# What a TraR/DksA family regulator asks of a minibinder

The target is a TraR/DksA family transcriptional regulator from Anaerolineae bacterium, possibly a single domain of it.

Target sequence: MNLAETLRFRHLLERERERARRQIARPLPTAMTSPQADALDCAADLSLWTIAQATHLAARRRLAQVEMALARLETGAYGICQRCGEPIDVARLEVLPAATLCVDCQRRVEREES

Starting minibinder, 69 residues: NPEEERLKFEKAREELMELIAFLMDEAAGKPELYEELSKLMAEAKEAETREELMAAISKAEELAKKVYP

Predicted complex (target, then binder):
Amino acid sequence: MNLAETLRFRHLLERERERARRQIARPLPTAMTSPQADALDCAADLSLWTIAQATHLAARRRLAQVEMALARLETGAYGICQRCGEPIDVARLEVLPAATLCVDCQRRVEREES
Amino acid sequence: NPEEERLKFEKAREELMELIAFLMDEAAGKPELYEELSKLMAEAKEAETREELMAAISKAEELAKKVYP
Repeated sequence: MNLAETLRFRHLLERERERARRQIARPLPTAMTSPQADALDCAADLSLWTIAQATHLAARRRLAQVEMALARLETGAYGICQRCGEPIDVARLEVLPAATLCVDCQRRVEREES
Repeated sequence: NPEEERLKFEKAREELMELIAFLMDEAAGKPELYEELSKLMAEAKEAETREELMAAISKAEELAKKVYP
């Protein structure tokens, strides 16, 4: 992978890292102290809190993936499938810069984790 | 109080839109789900009443379960 590609993927990964960090740092609604609250207004707040919790957890997972990808970029291991050792298509990396598996291995893992 | 209620509405809509955007990123590999979330984003942007916003929030929660099964 040439220097220009390396710099481009580093910038993409740094943007993804910042995005994930902002999502993790986002305050959750504090007004949601009890699901049994007396007002119907709390139902909307509870739903937003529930979605926010799910996205928060996903953001933590994404941050871990991005941090690993940045570390691999620095060691020259970026873009190599962690399961089969083959290069990951650049087109895949352009869409999913933190990808650790090629398309085939990703499909295998998704079947095994079902 | 009307100004405070309007700001609360706008804040909730902004929060919903940020959550939908994140869900859309998570659904990038699932075109049908991504399209549903994109339509929901438009609904959230156009929501002008409490009922419209609450309906969009409820749909977002339903779609989030599909994003994270």

Every structure here is a model, and every effect on binding comes from a computed interface score, not from a laboratory measurement.

## 1. L16Y with Y68R

The first mutant changes two binder residues, L16 in helix 1 and Y68 in the loop near the C-terminus. It scores below the starting design, which stays the incumbent. In the starting design, L16 rests against the target's L48, while Y68 covers the target's A54 and A58. Neither replacement is placed with confidence, so the new contacts can't be read. One plausible reason for the drop is that R68 brings a charge to a patch of small, apolar alanines, but the two mutations were made together and their effects can't be separated.

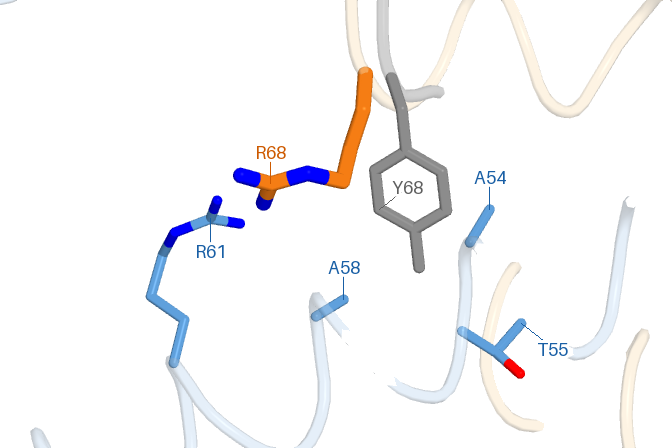
Y68R, with the binder's old side chain in gray, the new one in orange and the target's A54, T55, A58 and R61 in blue. These views use one predicted model apiece and draw its polar contacts as dashes; the text counts only contacts that most of the models share.

## 2. E15A

This mutation trims a helix 1 glutamate to alanine, and it is predicted to destabilize the complex strongly. The incumbent doesn't change. The size of the effect is surprising, because E15 makes only a glancing contact with the target's L48. The new alanine has no reliable modelled position either. The contacts therefore don't explain the result. Alanine removes both the charge and most of the side chain's bulk, and this mutant alone can't say which matters.

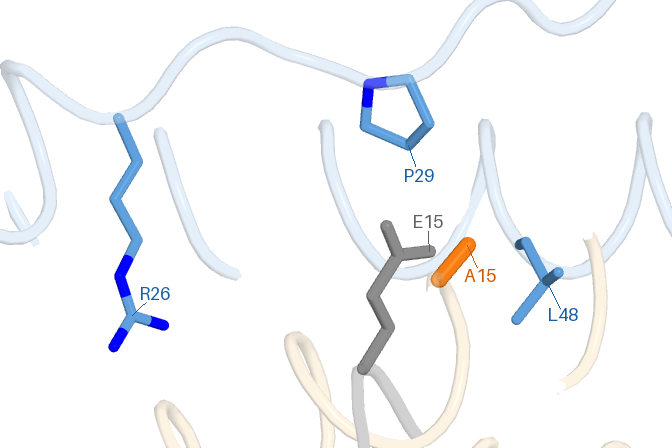
E15A, drawn with the target's R26, P29 and L48.

## 3. E26Q

Here a helix 1 glutamate becomes glutamine, which has nearly the same size but no charge. Predicted affinity falls, and the starting design remains the incumbent. E26 forms a salt bridge with the target's R62. In the mutant, Q26 holds no steady contact with the target at all. Since this is a single mutation that changes little besides charge, the likely reason is the loss of that attraction to R62.

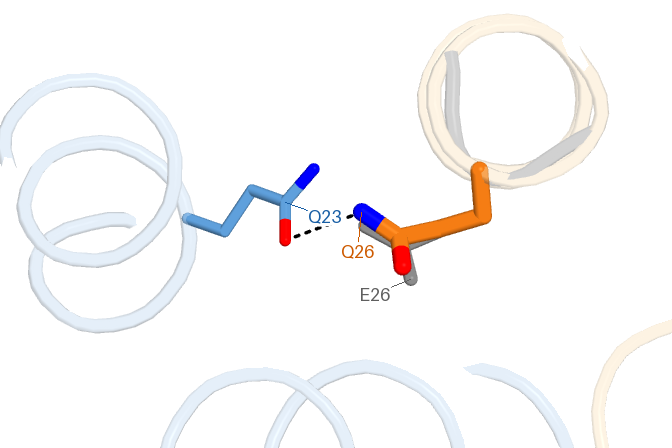
E26Q, drawn with the target's Q23.

## 4. L16R

Position 16 changes again, this time alone and to a long, positively charged side chain. The mutant scores level with the incumbent, so L16 stays. L16 packs against the target's L48. R16 keeps that contact, adds packing on M32, and its side chain hydrogen-bonds to the backbone of T30. Nearby, the binder's K8 and E15 also pick up contacts with T30. Arginine is long enough to touch L48 and still place its charged end among polar partners, which may be why the swap costs nothing in the prediction.

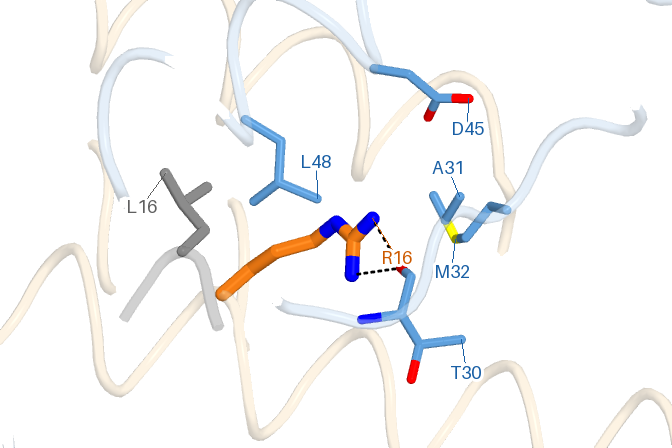
L16R, drawn with the target's T30, A31, M32, D45 and L48.

## 5. I57T with E61L

Two helix 3 residues change here: I57 becomes smaller and more polar, and E61 becomes apolar. The pair is predicted to destabilize the complex, and the incumbent holds. I57 packs on the target's L48, and T57 still does, with S47 added. E61 hydrogen-bonds to S47 and packs on S47 and I51. L61 gives up S47 altogether and packs on T50 and I51 instead. A leucine can't satisfy the polar S47, which may account for part of the loss, though the threonine could contribute too.

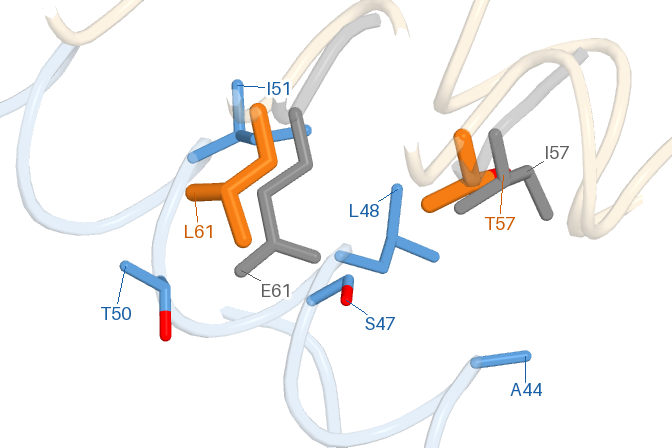
I57T and E61L, drawn with the target's A44, S47, L48, T50 and I51.

## 6. A12V with L19A

Both positions lie in helix 1, where one side chain grows and the other shrinks. Predicted affinity drops, and neither mutation is kept. A12 hardly reaches the target's L48, whereas V12 packs on it properly. L19 goes the other way: it covers the target's R26, I51 and A52, while A19 only grazes I51 and T55. The simplest inference is that alanine is too small to fill the space at position 19, and that the extra contact from V12 doesn't make up for it.

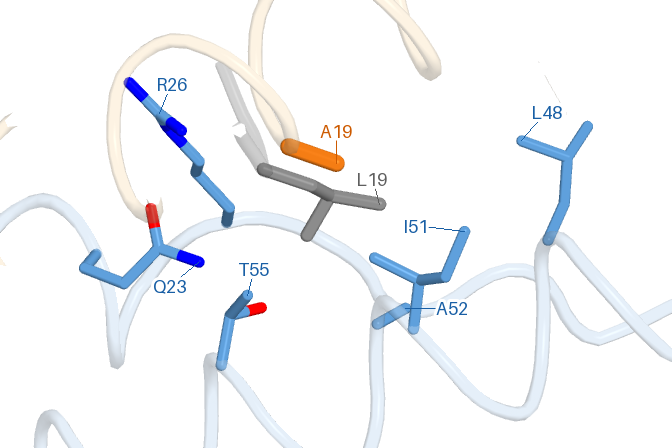
L19A, drawn with the target's Q23, R26, L48, I51, A52 and T55.

## 7. E15I

Position 15 returns, now with a bulky apolar side chain in place of the glutamate. The score barely moves, and E15 is retained. I15 packs on the target's P29 and L48, where E15 had only a light touch on L48. The binder's F22 shifts its packing from T55 to R26. Isoleucine is as uncharged as the alanine tried earlier, yet it is tolerated. That suggests side-chain bulk matters more here than the negative charge.

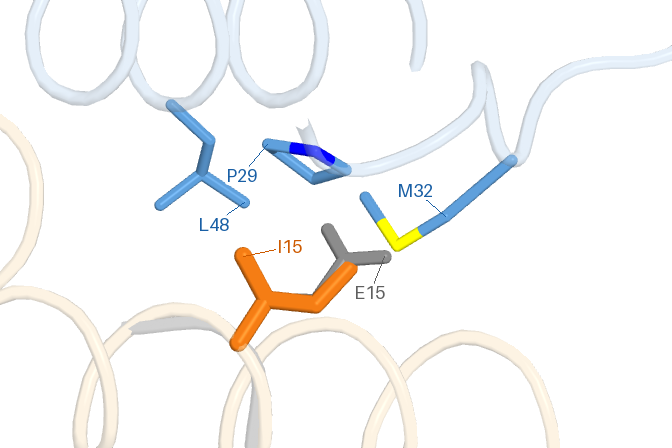
E15I, drawn with the target's P29, M32 and L48.

## 8. L19D

A single mutation puts an acidic residue in the middle of helix 1's contact face. It is predicted to stabilize the complex, so D19 is carried forward and this mutant becomes the incumbent. L19 was packing on the target's R26, I51 and A52. D19 forms a salt bridge with R26, hydrogen-bonds to Q23 and T55, and still packs on I51 and T55. The leucine left a positive charge and two polar side chains without a partner. An aspartate can pair with them, which is the probable source of the gain.

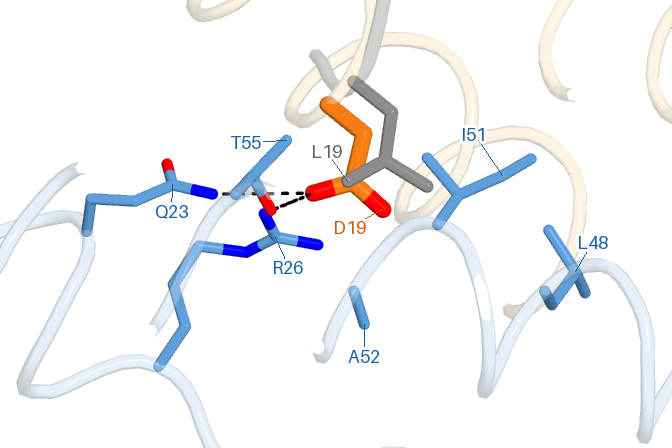
L19D, drawn with the target's Q23, R26, L48, I51, A52 and T55.

## 9. R50K

This mutation swaps one positively charged residue for another in helix 3. The two versions score about equally, and R50 stays. In the incumbent, R50 makes salt bridges with the target's D38 and D41. K50 keeps the one with D41 but loses D38. A positive charge facing D41 may be most of what this position needs, with the second aspartate adding little to the score.

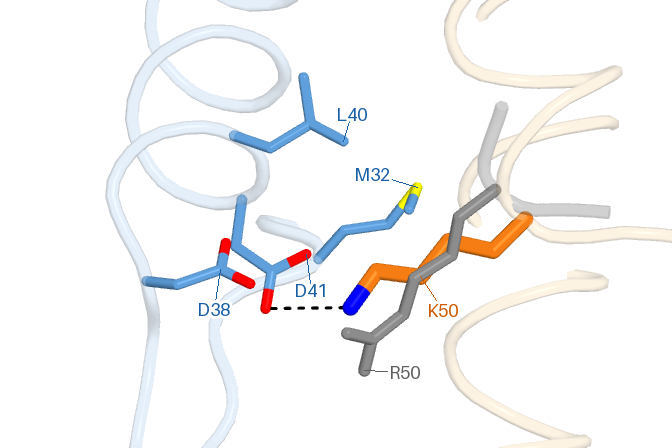
R50K, drawn with the target's M32, D38, L40 and D41.

## 10. L16W with M54W

Two tryptophans go in together, one in helix 1 and one in helix 3. The mutant falls far below the incumbent, which is unchanged. The direct contacts give little warning of this. W16 still packs on the target's L48, and W54 keeps L40 and A44 while adding L48. Elsewhere, the binder's F22 trades T55 for R19, and E61 gains T50. The listed contacts don't account for so large a drop. Two such bulky side chains may simply crowd the interface, but that is a guess, and the pair can't be split.

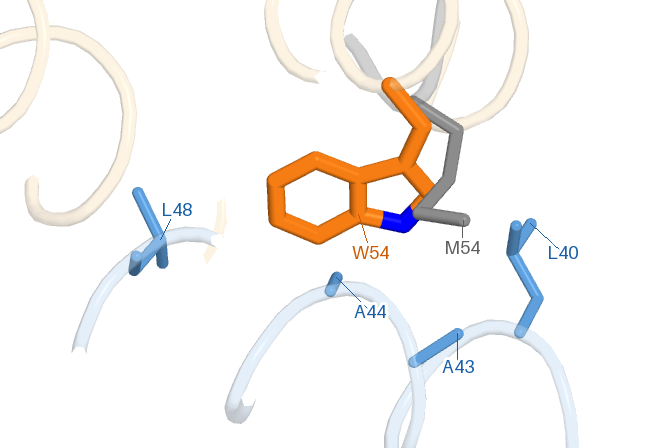
M54W, drawn with the target's L40, A43, A44 and L48.

## 11. L16D with Y68K

This mutant places a negative charge at position 16 and a positive one at position 68. It is predicted to destabilize the complex severely, and neither change is carried forward. L16 was packing on the target's L48, and Y68 on A54 and A58. Neither new side chain has a trustworthy modelled position. Aspartate is short as well as charged, so it makes a poor partner for a leucine, and lysine suits an alanine patch no better. Either change, or both, could be responsible.

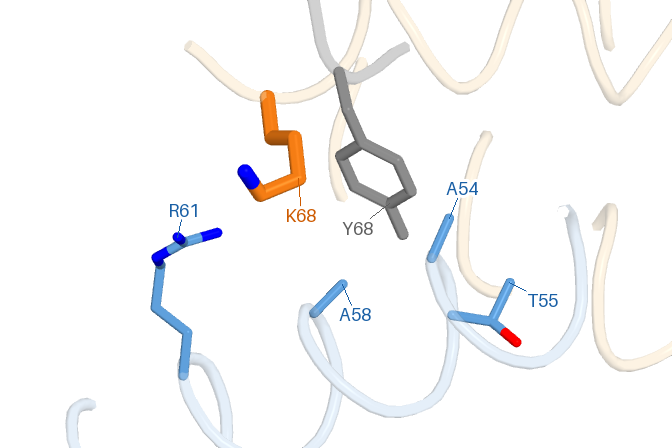
Y68K, drawn with the target's A54, T55, A58 and R61.

## 12. M54F

Position 54 now takes a single aromatic residue, smaller than tryptophan. The outcome is a draw, and M54 remains. M54 packs on the target's L40 and A44. F54 keeps both and adds D41, while the binder's E61 gains a contact with T50. Methionine and phenylalanine are both sizeable and apolar, so it makes sense that either can cover this patch.

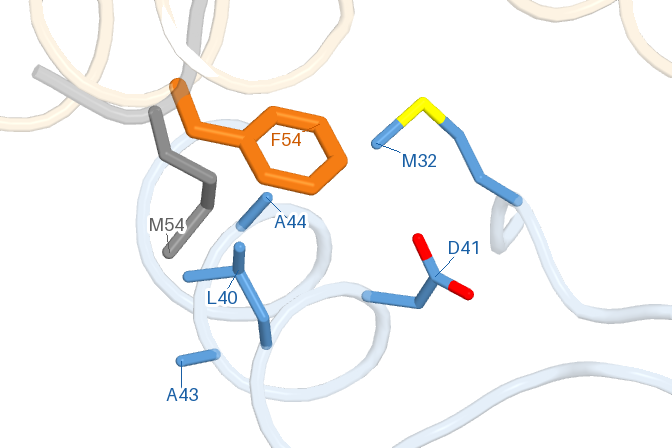
M54F, drawn with the target's M32, L40, D41, A43 and A44.

## 13. R50Y with E61D

In helix 3, R50 becomes an uncharged aromatic and E61 is shortened by one carbon. The predicted loss is large, and the incumbent stands. Y50 is far from idle: it packs on the target's L40 and hydrogen-bonds to D41 and to the backbone of L40 and D41. What it can't do is replace the salt bridges R50 made with D38 and D41. D61 keeps I51 but loses S47, and the backbone hydrogen bond from the binder's E15 to R26 disappears. The missing positive charge is a reasonable suspect, given that lysine was tolerated at 50, but E61D may share the blame.

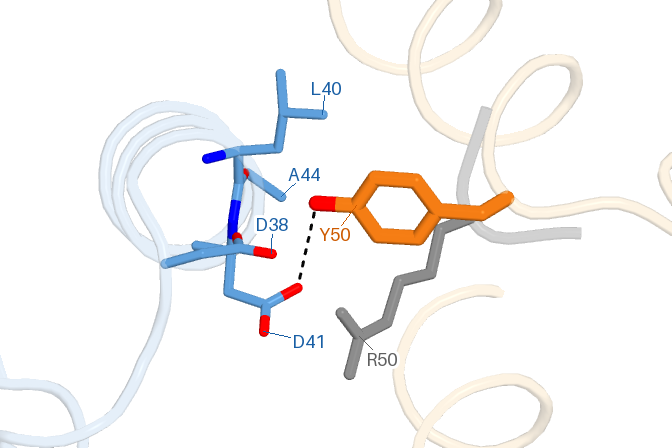
R50Y, drawn with the target's D38, L40, D41 and A44.

## 14. A12R with A64T

One alanine in helix 1 becomes arginine, and one in helix 3 becomes threonine. Predicted affinity rises, so both mutations are carried forward in a new incumbent. A12 barely reached the target's L48. R12 forms salt bridges with D41 and D45, hydrogen-bonds to the backbone of D41, and packs on D41, A44 and L48. A64 had no steady contact, and T64 only brushes I51 and A54. The binder's E51, I57 and E61 also gain packing, on L40, A44 and T50 respectively. The new attraction between R12 and two aspartates is the likelier cause, though A64T was never tested alone.

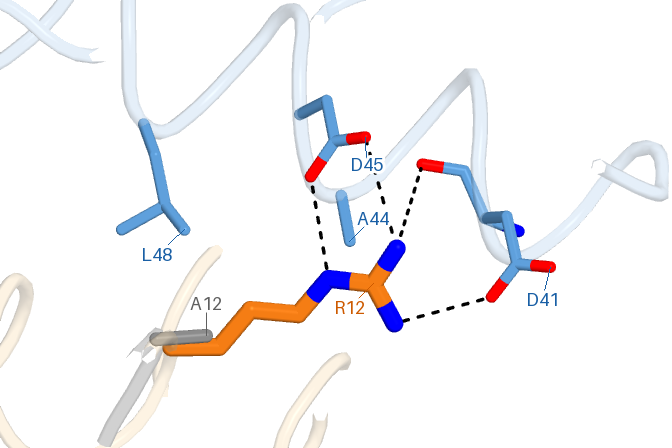
A12R, drawn with the target's D41, A44, D45 and L48.

## 15. D19K with I57R

Both mutations introduce a positive charge, one in each of the two main contact helices. The complex is predicted to be far less stable, and the incumbent keeps D19 and I57. D19 pairs with the target's R26 and hydrogen-bonds to Q23 and T55, while I57 packs among A44, S47 and L48. Neither new side chain is positioned confidently. A lysine at 19 would bring a positive charge towards R26, which should repel it. The arginine at 57 may do harm as well.

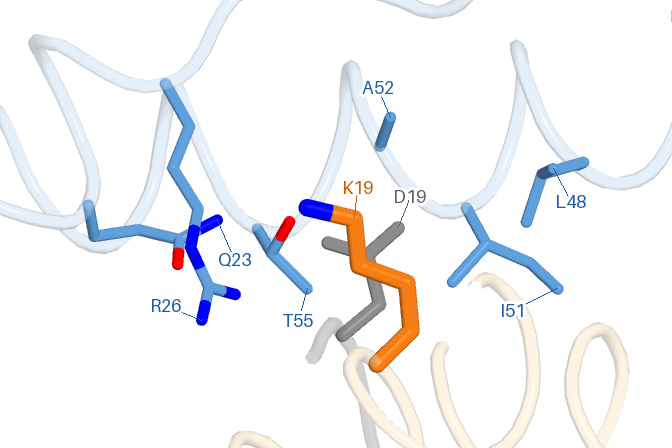
D19K, drawn with the target's Q23, R26, L48, I51, A52 and T55.

## 16. R12G with E18S

Here helix 1 loses two charged side chains, one positive and one negative. The mutant scores below the incumbent, so R12 and E18 remain. G12 has only a faint contact with the target's L48, and the salt bridges to D41 and D45 are gone. S18 still packs on R26 but can't form the salt bridge E18 had. In helix 3, the binder's E51 loses L40 and M54 loses A43. Removing charges that faced opposite charges is the natural explanation, though the share of each mutation is unknown.

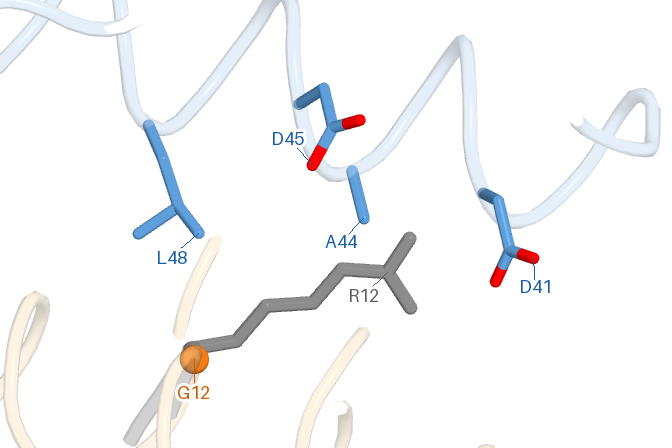
R12G, drawn with the target's D41, A44, D45 and L48.

## 17. D19W with K30N

A large aromatic replaces the helix 1 aspartate, and a loop lysine becomes asparagine. This pair is predicted to weaken binding, and it is dropped. W19 packs on the target's R26, I51, A52 and T55, but the salt bridge with R26 and the hydrogen bonds to Q23 and T55 are lost. The binder's L16 also lets go of L48, and F22 of A58 and A59. Position 30 has no steady contact before or after. Extra packing from W19 seems unable to replace the charge and polarity of D19.

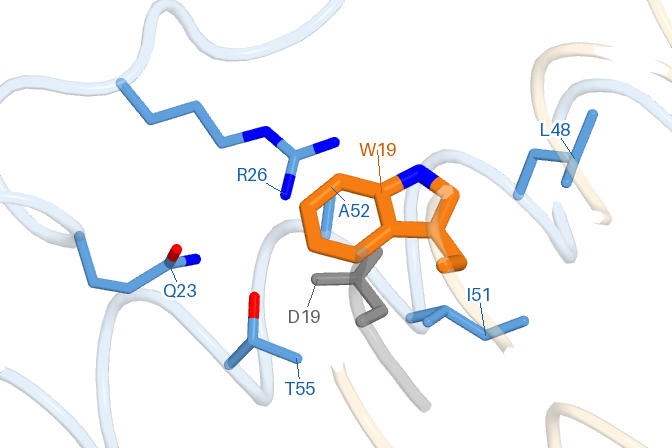
D19W, drawn with the target's Q23, R26, L48, I51, A52 and T55.

## 18. D25G with Y68L

The helix 1 aspartate at 25 loses its side chain, and the loop tyrosine becomes leucine. This mutant scores above the incumbent and replaces it, with both mutations carried forward. D25 had a salt bridge with the target's R19, and G25 barely touches that residue. L68 keeps the tyrosine's packing on A54 and A58 and adds T55. Leucine is a good match for a small apolar patch, so Y68L may supply the gain. Why losing the D25 salt bridge does no visible harm is not clear from the contacts.

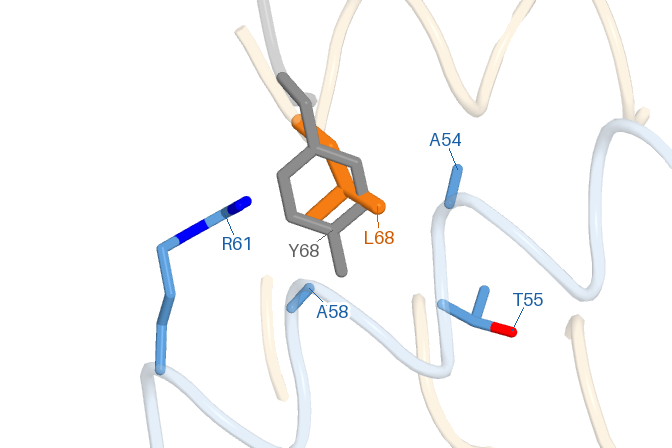
Y68L, drawn with the target's A54, T55, A58 and R61.

## 19. L68E

The new leucine is exchanged for a glutamate. The score is essentially unchanged, and L68 stays. L68 packs on the target's A54, T55 and A58, while E68 only skims A54 and R61. The backbone hydrogen bond from the binder's E15 to R26 is also lost. On contacts alone a drop would be expected, so they don't explain the tie. The packing at this end of the binder may simply count for little in the score.

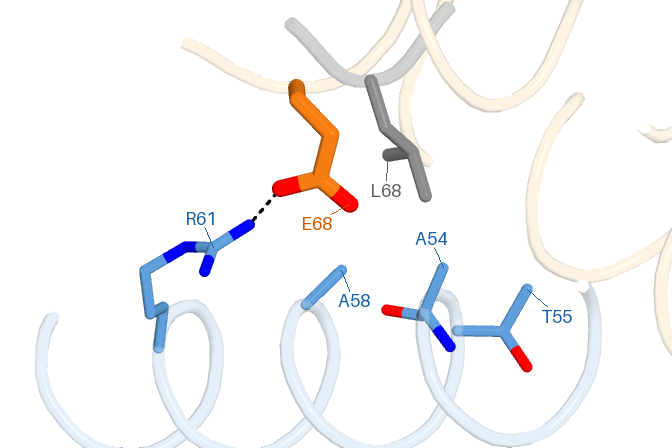
L68E, drawn with the target's A54, T55, A58 and R61.

## The final design

The overall best is the mutant from trial 18. It carries A12R, L19D, D25G, A64T and Y68L, and it scores far above the starting design.

Final design: NPEEERLKFEKRREELMEDIAFLMGEAAGKPELYEELSKLMAEAKEAETREELMAAISKAEELTKKVLP

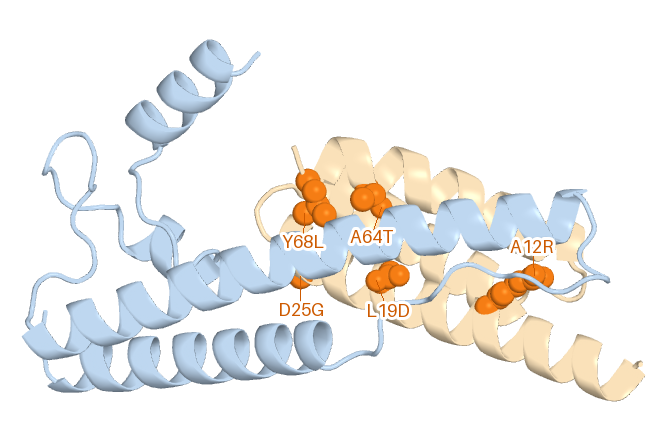
The whole final complex, with the target in pale blue, the binder in pale orange and the side chains that differ from the start as orange spheres.

## What this target wants from a binder

The predictions favor a binder that matches the target's charges while keeping apolar side chains on its apolar patches.

Position 19 gives the clearest lesson. It faces the target's R26, Q23 and T55, and aspartate alone improved on leucine there. Alanine, lysine and tryptophan all came with losses, though each was paired with another mutation. Position 26 wants a negative charge for R62, since the neutral glutamine was worse on its own.

Facing the target's D38, D41 and D45, the binder does best with positive charge. Arginine and lysine score alike at position 50, while tyrosine came with a large loss in a pair. Arginine at 12 arrived with a gain and its removal with a loss, both times alongside another change.

The target's L40, A44 and L48 favor apolar cover. Methionine or phenylalanine serves at 54. Isoleucine is the safe choice at 57, although its replacements were tested only in pairs. Leucine works at 16, and so does arginine, but short aspartate is best avoided. Position 15 tolerates glutamate or isoleucine but not alanine. At 61, glutamate reaches S47, and both alternatives came with losses in pairs.

Position 68 is more forgiving. Leucine and glutamate score alike, while arginine and lysine appeared only in mutants that lost ground.

The things to avoid are positive charge near R26, lost charge opposite R62 or the aspartates, and paired tryptophans at 16 and 54. More contacts did not always mean a better score, so a contact list is best used as a guide to which mutation to test next.